Client: One glutamate on a helix of my target, the clostridial flagellar secretion chaperone FliS, meets three side chains of my nanobody.
The target is: MINAFQKNAYQRYQYNSVMSASPQQLLIMLLDGAIKFVRLGREDIKQKDMEGAHYNLSKAQDIVMELDESLDMDYDISQSLSGIYEFIYRQLIEANIKKDIKTLDQVELFLCDLKDTWVEALKTARKAEVQYGGK
The starting nanobody is: QVQLVETGGGLVQAGGSLRLSCAASGNISSIQIMGWFRQAPGKQRELVAAITKRQVTLYADSVKGRFTISRDNTKGSVYLQMNSLKPEDTAVYYCAAIKNLVTSSDWDYWGRGTQVTVSS

Computed backbone of the complex, before any changes:
Amino acid sequence: MINAFQKNAYQRYQYNSVMSASPQQLLIMLLDGAIKFVRLGREDIKQKDMEGAHYNLSKAQDIVMELDESLDMDYDISQSLSGIYEFIYRQLIEANIKKDIKTLDQVELFLCDLKDTWVEALKTARKAEVQYGGK
Amino acid sequence: QVQLVETGGGLVQAGGSLRLSCAASGNISSIQIMGWFRQAPGKQRELVAAITKRQVTLYADSVKGRFTISRDNTKGSVYLQMNSLKPEDTAVYYCAAIKNLVTSSDWDYWGRGTQVTVSS
């Protein structure tokens, strides 16, 4: 199973910061940002604003690279995640060069699925904290 | 180990501008994220802006279009340019840093804060 995600999510959750911007929440915000930049870039292409598309899709590329670089390769799950991030990164570059909306639609689906996985992991860790930490 | 020291706080009239600086010292190459938080009296501390080593920026909705975060990786410095300041921006502003988004359980390093006061 995903040891790095389970361990880190559980440990982060135990500190119960009063702030909404924990490292886990920042990771989700970065994924949200990447999704938004993909959507903006797609809209730019539809409006024939190729300079805007390049700007927005390059921002999405930067976010995906940042997420890939955050991985600790000592964990087995990081190898699989890095493969996913590298694939998304290559698809973003190709779509940005060719202004290919169909590729962007696929990238958005991958990013949304990845975000949902992290959101569910955070919810699971929060439920465990309430069950054990609240009592 | 990393130390963070904020400068640039002060008193400013509404509509004015202020620039905060945060100098990091120590093992600054280990820092993935730097950011600014603020805490107004009686309120929870909130993230204002964050910036990664690759210059990816994140902003709270309340400051988008008015505040700009920037980072100099060579100096280990992060900056917050605050324009069009409002009385509700009055708070203590803290510099903070995360070593690694995946392995850090919370923000790893915090400065002592600098006061920003916006008069009406």
């Amino acid at each position: 199973m995903i040891n790095a995600f389970q361990k880190n999510a559980y440990q982060r959750y135990q500190y119960n910061s009063v702030m909404s911007a924990s490292p886990q929440q920042l990771l989700i915000m970065l994924l949200d940002g990447a999704i938004k930049f993909v959507r903006l870039g797609r809209e730019d292409i539809k409006q024939k604003d190729m300079e805007g598309a390049h700007y927005n899709l390059s921002k999405a590329q930067d976010i995906v690279m940042e997420l890939d670089e955050s991985l600790d390769m000592d964990y087995d799950i990081s190898q699989s995640l890095s493969g996913i991030y590298e694939f998304i990164y290559r698809q973003l570059i190709e779509a940005n060069i060719k202004k290919d909306i169909k590729t962007l639609d696929q990238v958005e689906l991958f990013l949304c699925d990845l975000k949902d996985t992290w959101v569910e992991a955070l919810k699971t860790a929060r439920k465990a904290e309430v069950q054990y930490g609240g009592k | 180990q990393v130390q963070l020291v904020e400068t640039g706080g002060g008193l400013v009239q509404a509509g004015g501008s202020l620039r905060l600086s945060c100098a990091a010292s120590g093992n600054i190459s280990s820092i993935q994220i730097m950011g600014w938080f603020r805490q107004a009296p009686g309120k929870q501390r909130e993230l204002v802006a964050a910036i990664t080593k690759r210059q990816v920026t994140l902003y709270a909705d309340s400051v988008k279009g008015r505040f700009t975060i920037s980072r100099d990786n060579t100096k280990g410095s992060v900056y917050l340019q605050m324009n069009s300041l409002k009385p509700e921006d009055t708070a203590v502003y803290y510099c903070a840093a995360i070593k690694n988004l995946v392995t850090s359980s919370d923000w790893d390093y915090w400065g002592r804060g600098t006061q920003v006061t916006v008069s009406s």

Consultant: That is E66, numbering each chain sequentially rather than by an antibody scheme. The binder's CDR2 lies by it and the target's L30, while CDR3 covers the target's P23 and L26. Nothing here is assayed; every structure and binding effect is a model's prediction.

Client: Take the binder mutations R54M and S104T. R54 lies against the target's M65 and E66 and forms a salt bridge with E69; S104 grazes P23. Is this design predicted to bind less well?

Consultant: Yes, far less well, with no reliable pose. Methionine cannot form that salt bridge, though either mutation could be responsible.

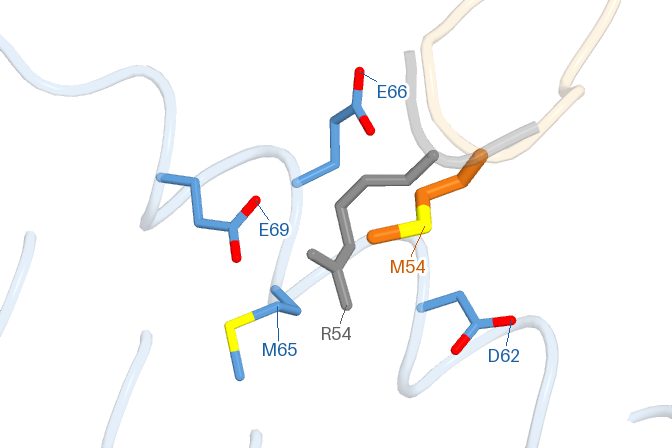
R54M near the target's M65, E66 and E69, with the old side chain gray, the new one orange and target residues blue. These views use one predicted model apiece and draw its polar contacts as dashes; the text counts only contacts that most of the models share.

Client: T52 hydrogen-bonds to the target's E66, which K53 only brushes. Is predicted binding better with T52P and K53R?

Consultant: Yes, better, and this becomes the parent sequence. P52 loses the hydrogen bond but still rests against E66, and R53 remains peripheral. Proline may stiffen CDR2 usefully, but the two effects cannot be separated.

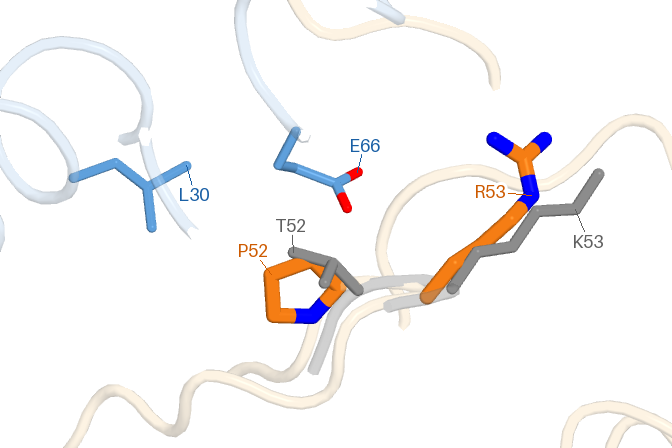
T52P and K53R beside the target's L30 and E66.

Client: R54 now also touches the target's D62, and D106 skims P23. With R54W and D106I, would you expect a stronger or weaker binder?

Consultant: Much weaker. W54 still meets M65 and E66, but loses D62 and offers E69 only a hydrogen bond. I106 stays marginal. This acidic patch probably prefers a positive charge.

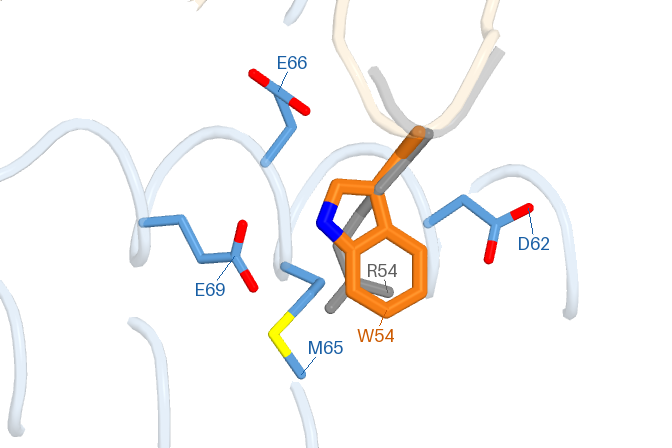
R54W among the target's D62, M65, E66 and E69.

Client: What about R54W with I33V, in CDR1? R54 has its salt bridge, and I33 hardly reaches the target's L26. Tighter, looser or the same?

Consultant: Looser, by prediction. V33 remains marginal, and the binder's V102 and S104 gain contacts with Q24 and P23. But W54 again gives up the salt bridge, a likely cost shared by both tryptophan designs.

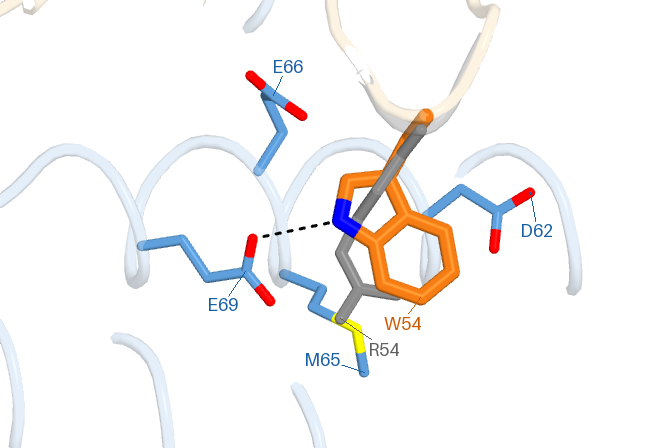
R54W, from the design with I33V, near the target's D62, M65, E66 and E69.

Client: Now pair I33V with V56I. I33 brushes the target's L26, and V56 sits against D62 and I63. Does that help or hurt?

Consultant: It helps predicted binding, giving a new parent sequence. I56 additionally reaches the target's L30, as does P52, and V102 makes a backbone hydrogen bond to Q24. The extra methyl plausibly fills out a hydrophobic patch, though V33 may contribute indirectly.

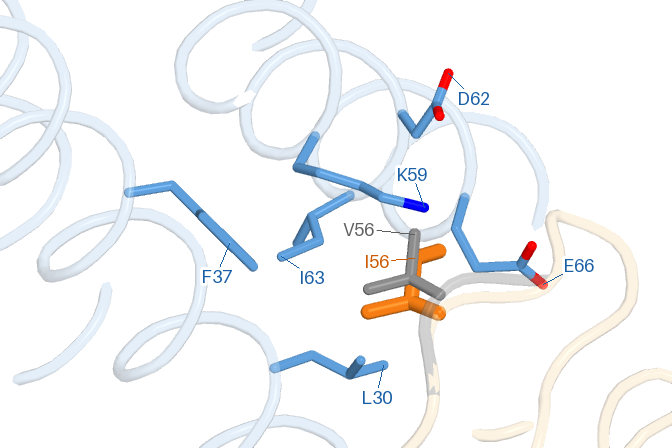
V56I with the target's L30, D62 and I63.

Client: R54 pairs with the target's E69, and L58 rests on L30. Is a design with R54K and L58A expected to bind less well?

Consultant: Yes, far less well. Lysine keeps the salt bridge, but A58 merely grazes Y13, and P52 and I56 lose L30 too. That suggests L58 supports a small hydrophobic cluster, although lysine may share the blame.

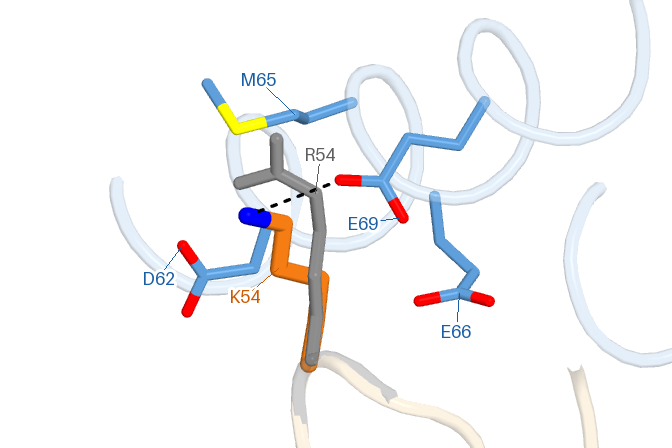
R54K near the target's E66 and E69, with the old binder laid onto the new pose.

Client: V33 only skims the target's L26, and R53 its E66. Does the model favor V33S with R53K?

Consultant: No, predicted binding is far worse. Both remain marginal, while the binder's I56 loses L30 and other contacts rearrange. Direct contacts explain little; perhaps a polar residue at 33 supports the loops poorly.

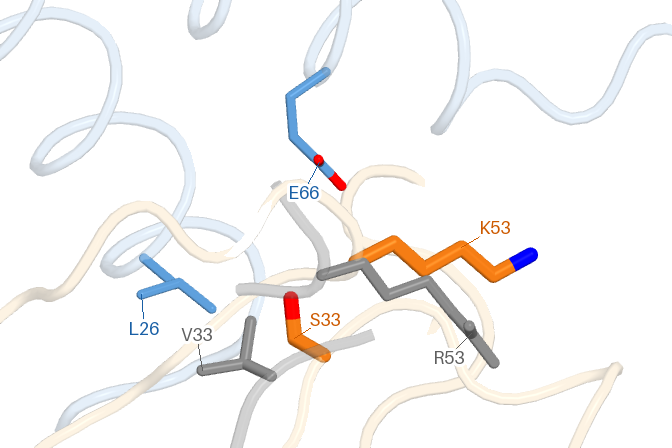
R53K and V33S with the target's L26 and E66.

Client: Suppose R53D and L58F are made, where R53 brushes the target's E66 and L58 contacts L30. Stronger or weaker?

Consultant: Weaker, the model says. F58 keeps L30 and adds M29, but P52 loses L30. D53 puts a negative charge near E66 and E69, so repulsion is a likely contributor.

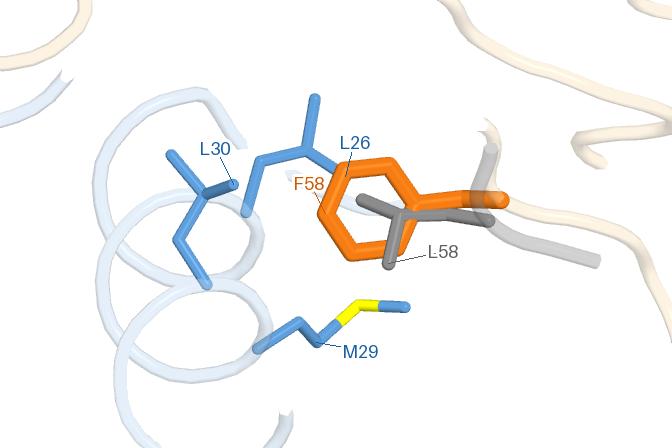
L58F beside the target's L26, M29 and L30.

Client: What is the verdict on restoring two starting residues, through V33I and P52T? V33 grazes the target's L26, and P52 touches L30 and E66.

Consultant: Much looser predicted binding. T52 regains its hydrogen bond to E66, yet I56 loses L30 and V102 loses its bond to Q24. I infer that the overall fit matters more than that one restored bond.

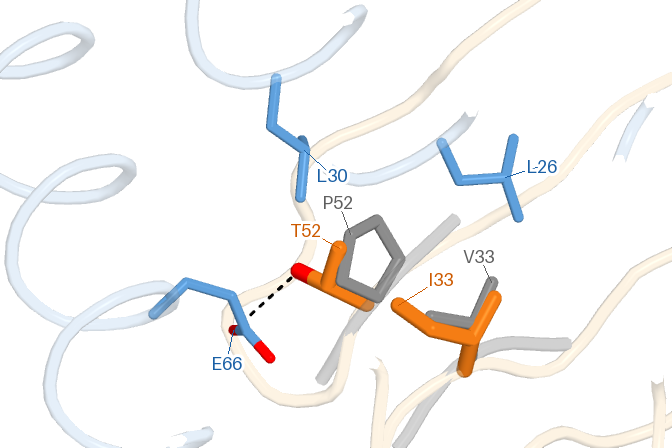
P52T and V33I near the target's L26, L30 and E66.

Client: L58 lies on the target's L30, and S105 is at the fringe of P23 and Q24. Do L58R and S105D help or hurt?

Consultant: They hurt badly in the model. R58 meets M29 instead of L30, and although D105 stays peripheral, the binder's L101 and V102 lose their backbone bonds to Q24. A charged side chain probably suits the greasy L30 patch poorly.

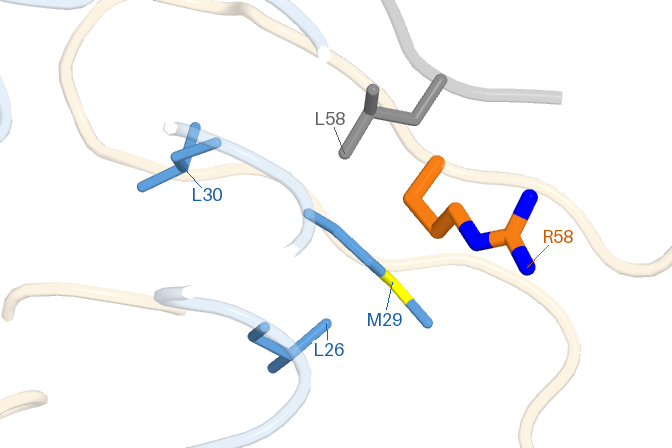
L58R with the target's L26, M29 and L30.

Client: R54 bridges to the target's E69; L101 touches P23 and L26, with a backbone bond to Q24. Do R54K and L101F lower predicted binding?

Consultant: Yes, greatly. K54 keeps the bridge and F101 adds L27, L30 and S70, so the contacts don't explain it. The ring may crowd the site, or lysine may be a poor substitute for arginine's broad charged group.

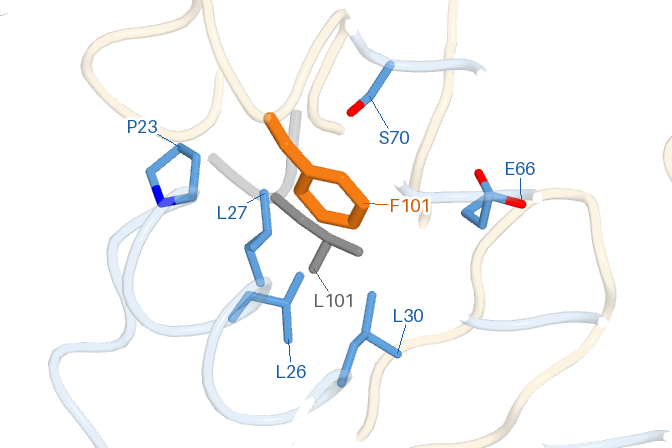
L101F among the target's P23, L26, L27, L30 and S70.

Client: R53 hardly meets the target's E66, while R54 engages M65, E66 and E69. Is modelled binding better with R53H and R54Y?

Consultant: No, worse. H53 gains a backbone hydrogen bond with E66 and touches E69, but Y54 cannot keep the salt bridge. Removing both arginines likely weakens attraction to this acidic helix.

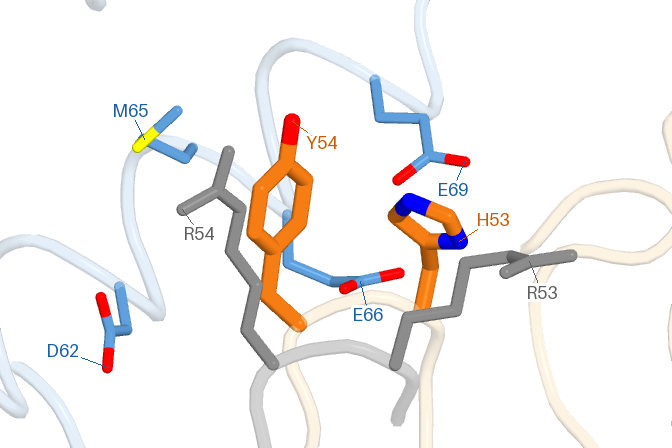
R54Y and R53H near the target's M65, E66 and E69.

Client: In this parent sequence, S104 sits against the target's P23 and makes a backbone bond to Q24; D106 skims P23. Would S104V with D106L be stronger or weaker?

Consultant: Far weaker by prediction, and the model settles on no pose. Two polar CDR3 residues become hydrophobic, which might disturb the loop, but there are no contacts to judge from.

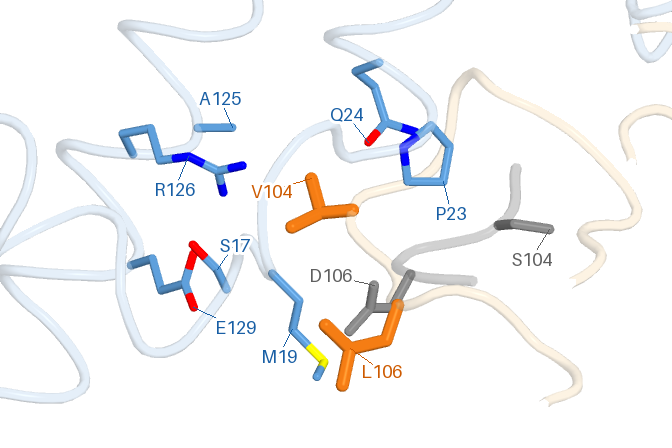
S104V and D106L near the target's P23 and Q24, with the variant laid onto the earlier design's pose.

Client: And your call on P52D with S104F? P52 contacts the target's L30 and E66, and S104 its P23 and Q24.

Consultant: Predicted to be far looser, again without a dependable pose. Aspartate could be repelled by E66, and phenylalanine may be too bulky for serine's place. Either might suffice.

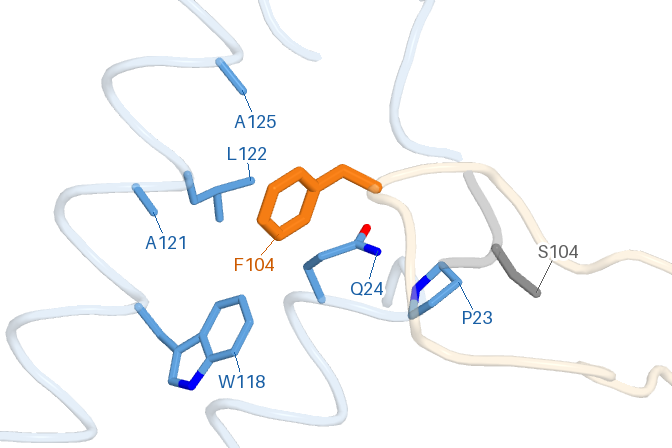
S104F near the target's P23, Q24 and W118, with the variant laid onto the earlier design's pose.

Client: I98 and S104 both touch the target's P23. Do I98T and S104Y help or hurt?

Consultant: They hurt predicted binding greatly, and the pose shifts. T98 makes no lasting contact, and Y104 only brushes V18, M19 and Q24. Every larger replacement for S104 has appeared in a losing design, suggesting limited room, though none came alone.

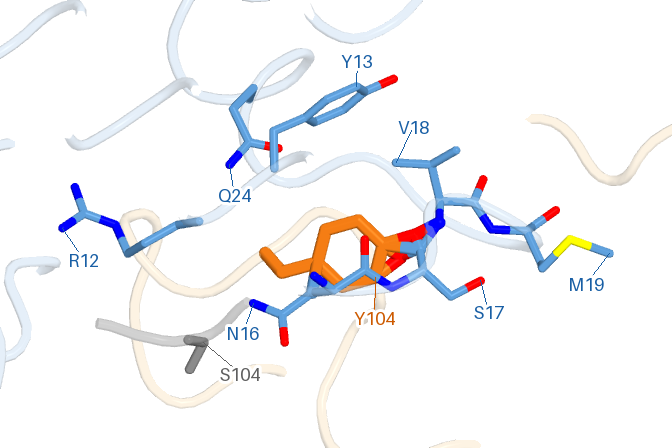
S104Y near the target's V18, M19 and Q24, with the old binder laid onto the new pose.

Client: L58 meets the target's L30, and N100 hydrogen-bonds to the backbone of S70. Are L58I and N100S predicted to weaken binding?

Consultant: No, it binds about as well in the model, and the parent sequence stays. I58 holds L30 and adds M29, while S100 loses the bond. Either both mutations are tolerated or their effects cancel.

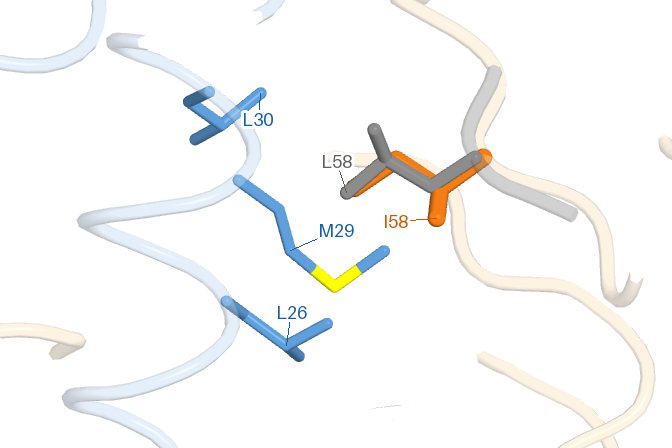
L58I beside the target's L26, M29 and L30.

Client: With R53 grazing the target's E66 and L58 on L30, should R53H and L58Y improve binding?

Consultant: No, it is predicted to be worse. H53 reaches L30, D62 and I63 and hydrogen-bonds to E66, but the binder's Q32 and P52 lose their E66 contacts, and Y58 trades L30 for M29. The new contacts seem to displace better ones.

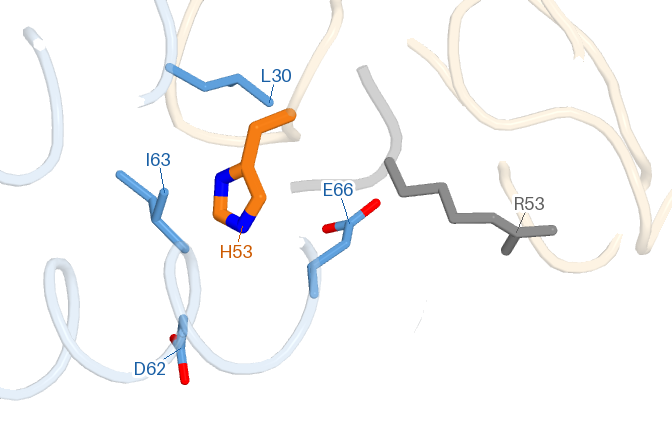
R53H among the target's L30, D62, I63 and E66, with the old binder laid onto the new pose.

Client: A50 has no consistent target contact, and D106 skims P23. Would A50P and D106Y make a stronger or weaker binder?

Consultant: A weaker one, as computed. P50 gains the target's L26 and Y106 gains S22, but P52 and L58 both lose L30, which probably outweighs those gains.

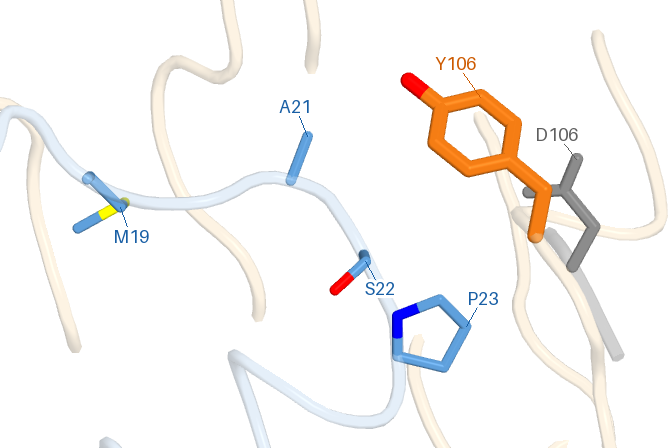
D106Y near the target's A21, S22 and P23.

Client: Which design comes out best overall?

Consultant: The parent sequence carrying I33V, T52P, K53R and V56I. It is predicted to bind far better than the start, with moderate confidence in its interface.
Its sequence is: QVQLVETGGGLVQAGGSLRLSCAASGNISSIQVMGWFRQAPGKQRELVAAIPRRQITLYADSVKGRFTISRDNTKGSVYLQMNSLKPEDTAVYYCAAIKNLVTSSDWDYWGRGTQVTVSS

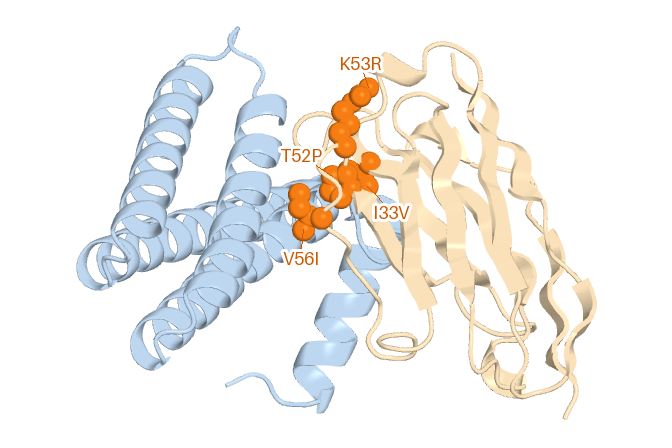
The whole final complex, with the target pale blue, the binder pale orange and side chains that differ from the start as orange spheres.

Client: So what does this target want from a binder?

Consultant: The predictions favor a compact hydrophobic cluster on the target's L30: proline at binder position 52, isoleucine at 56, and leucine or perhaps isoleucine at 58. For the acidic E66 and E69, they favor arginine at 54, with R53 nearby and Q32 hydrogen-bonding to E66. Around the target's P23 and L26, they favor keeping the binder's hydrophobic I98, L101 and W107, and a small serine at 104, with CDR3 backbone bonds to Q24.

They disfavor negative charge near the glutamates, replacing R54, bulk at 104, and tiny, charged or aromatic residues at 58. Since mutations came in pairs, each preference is an inference, and extra contacts alone do not guarantee better predicted binding.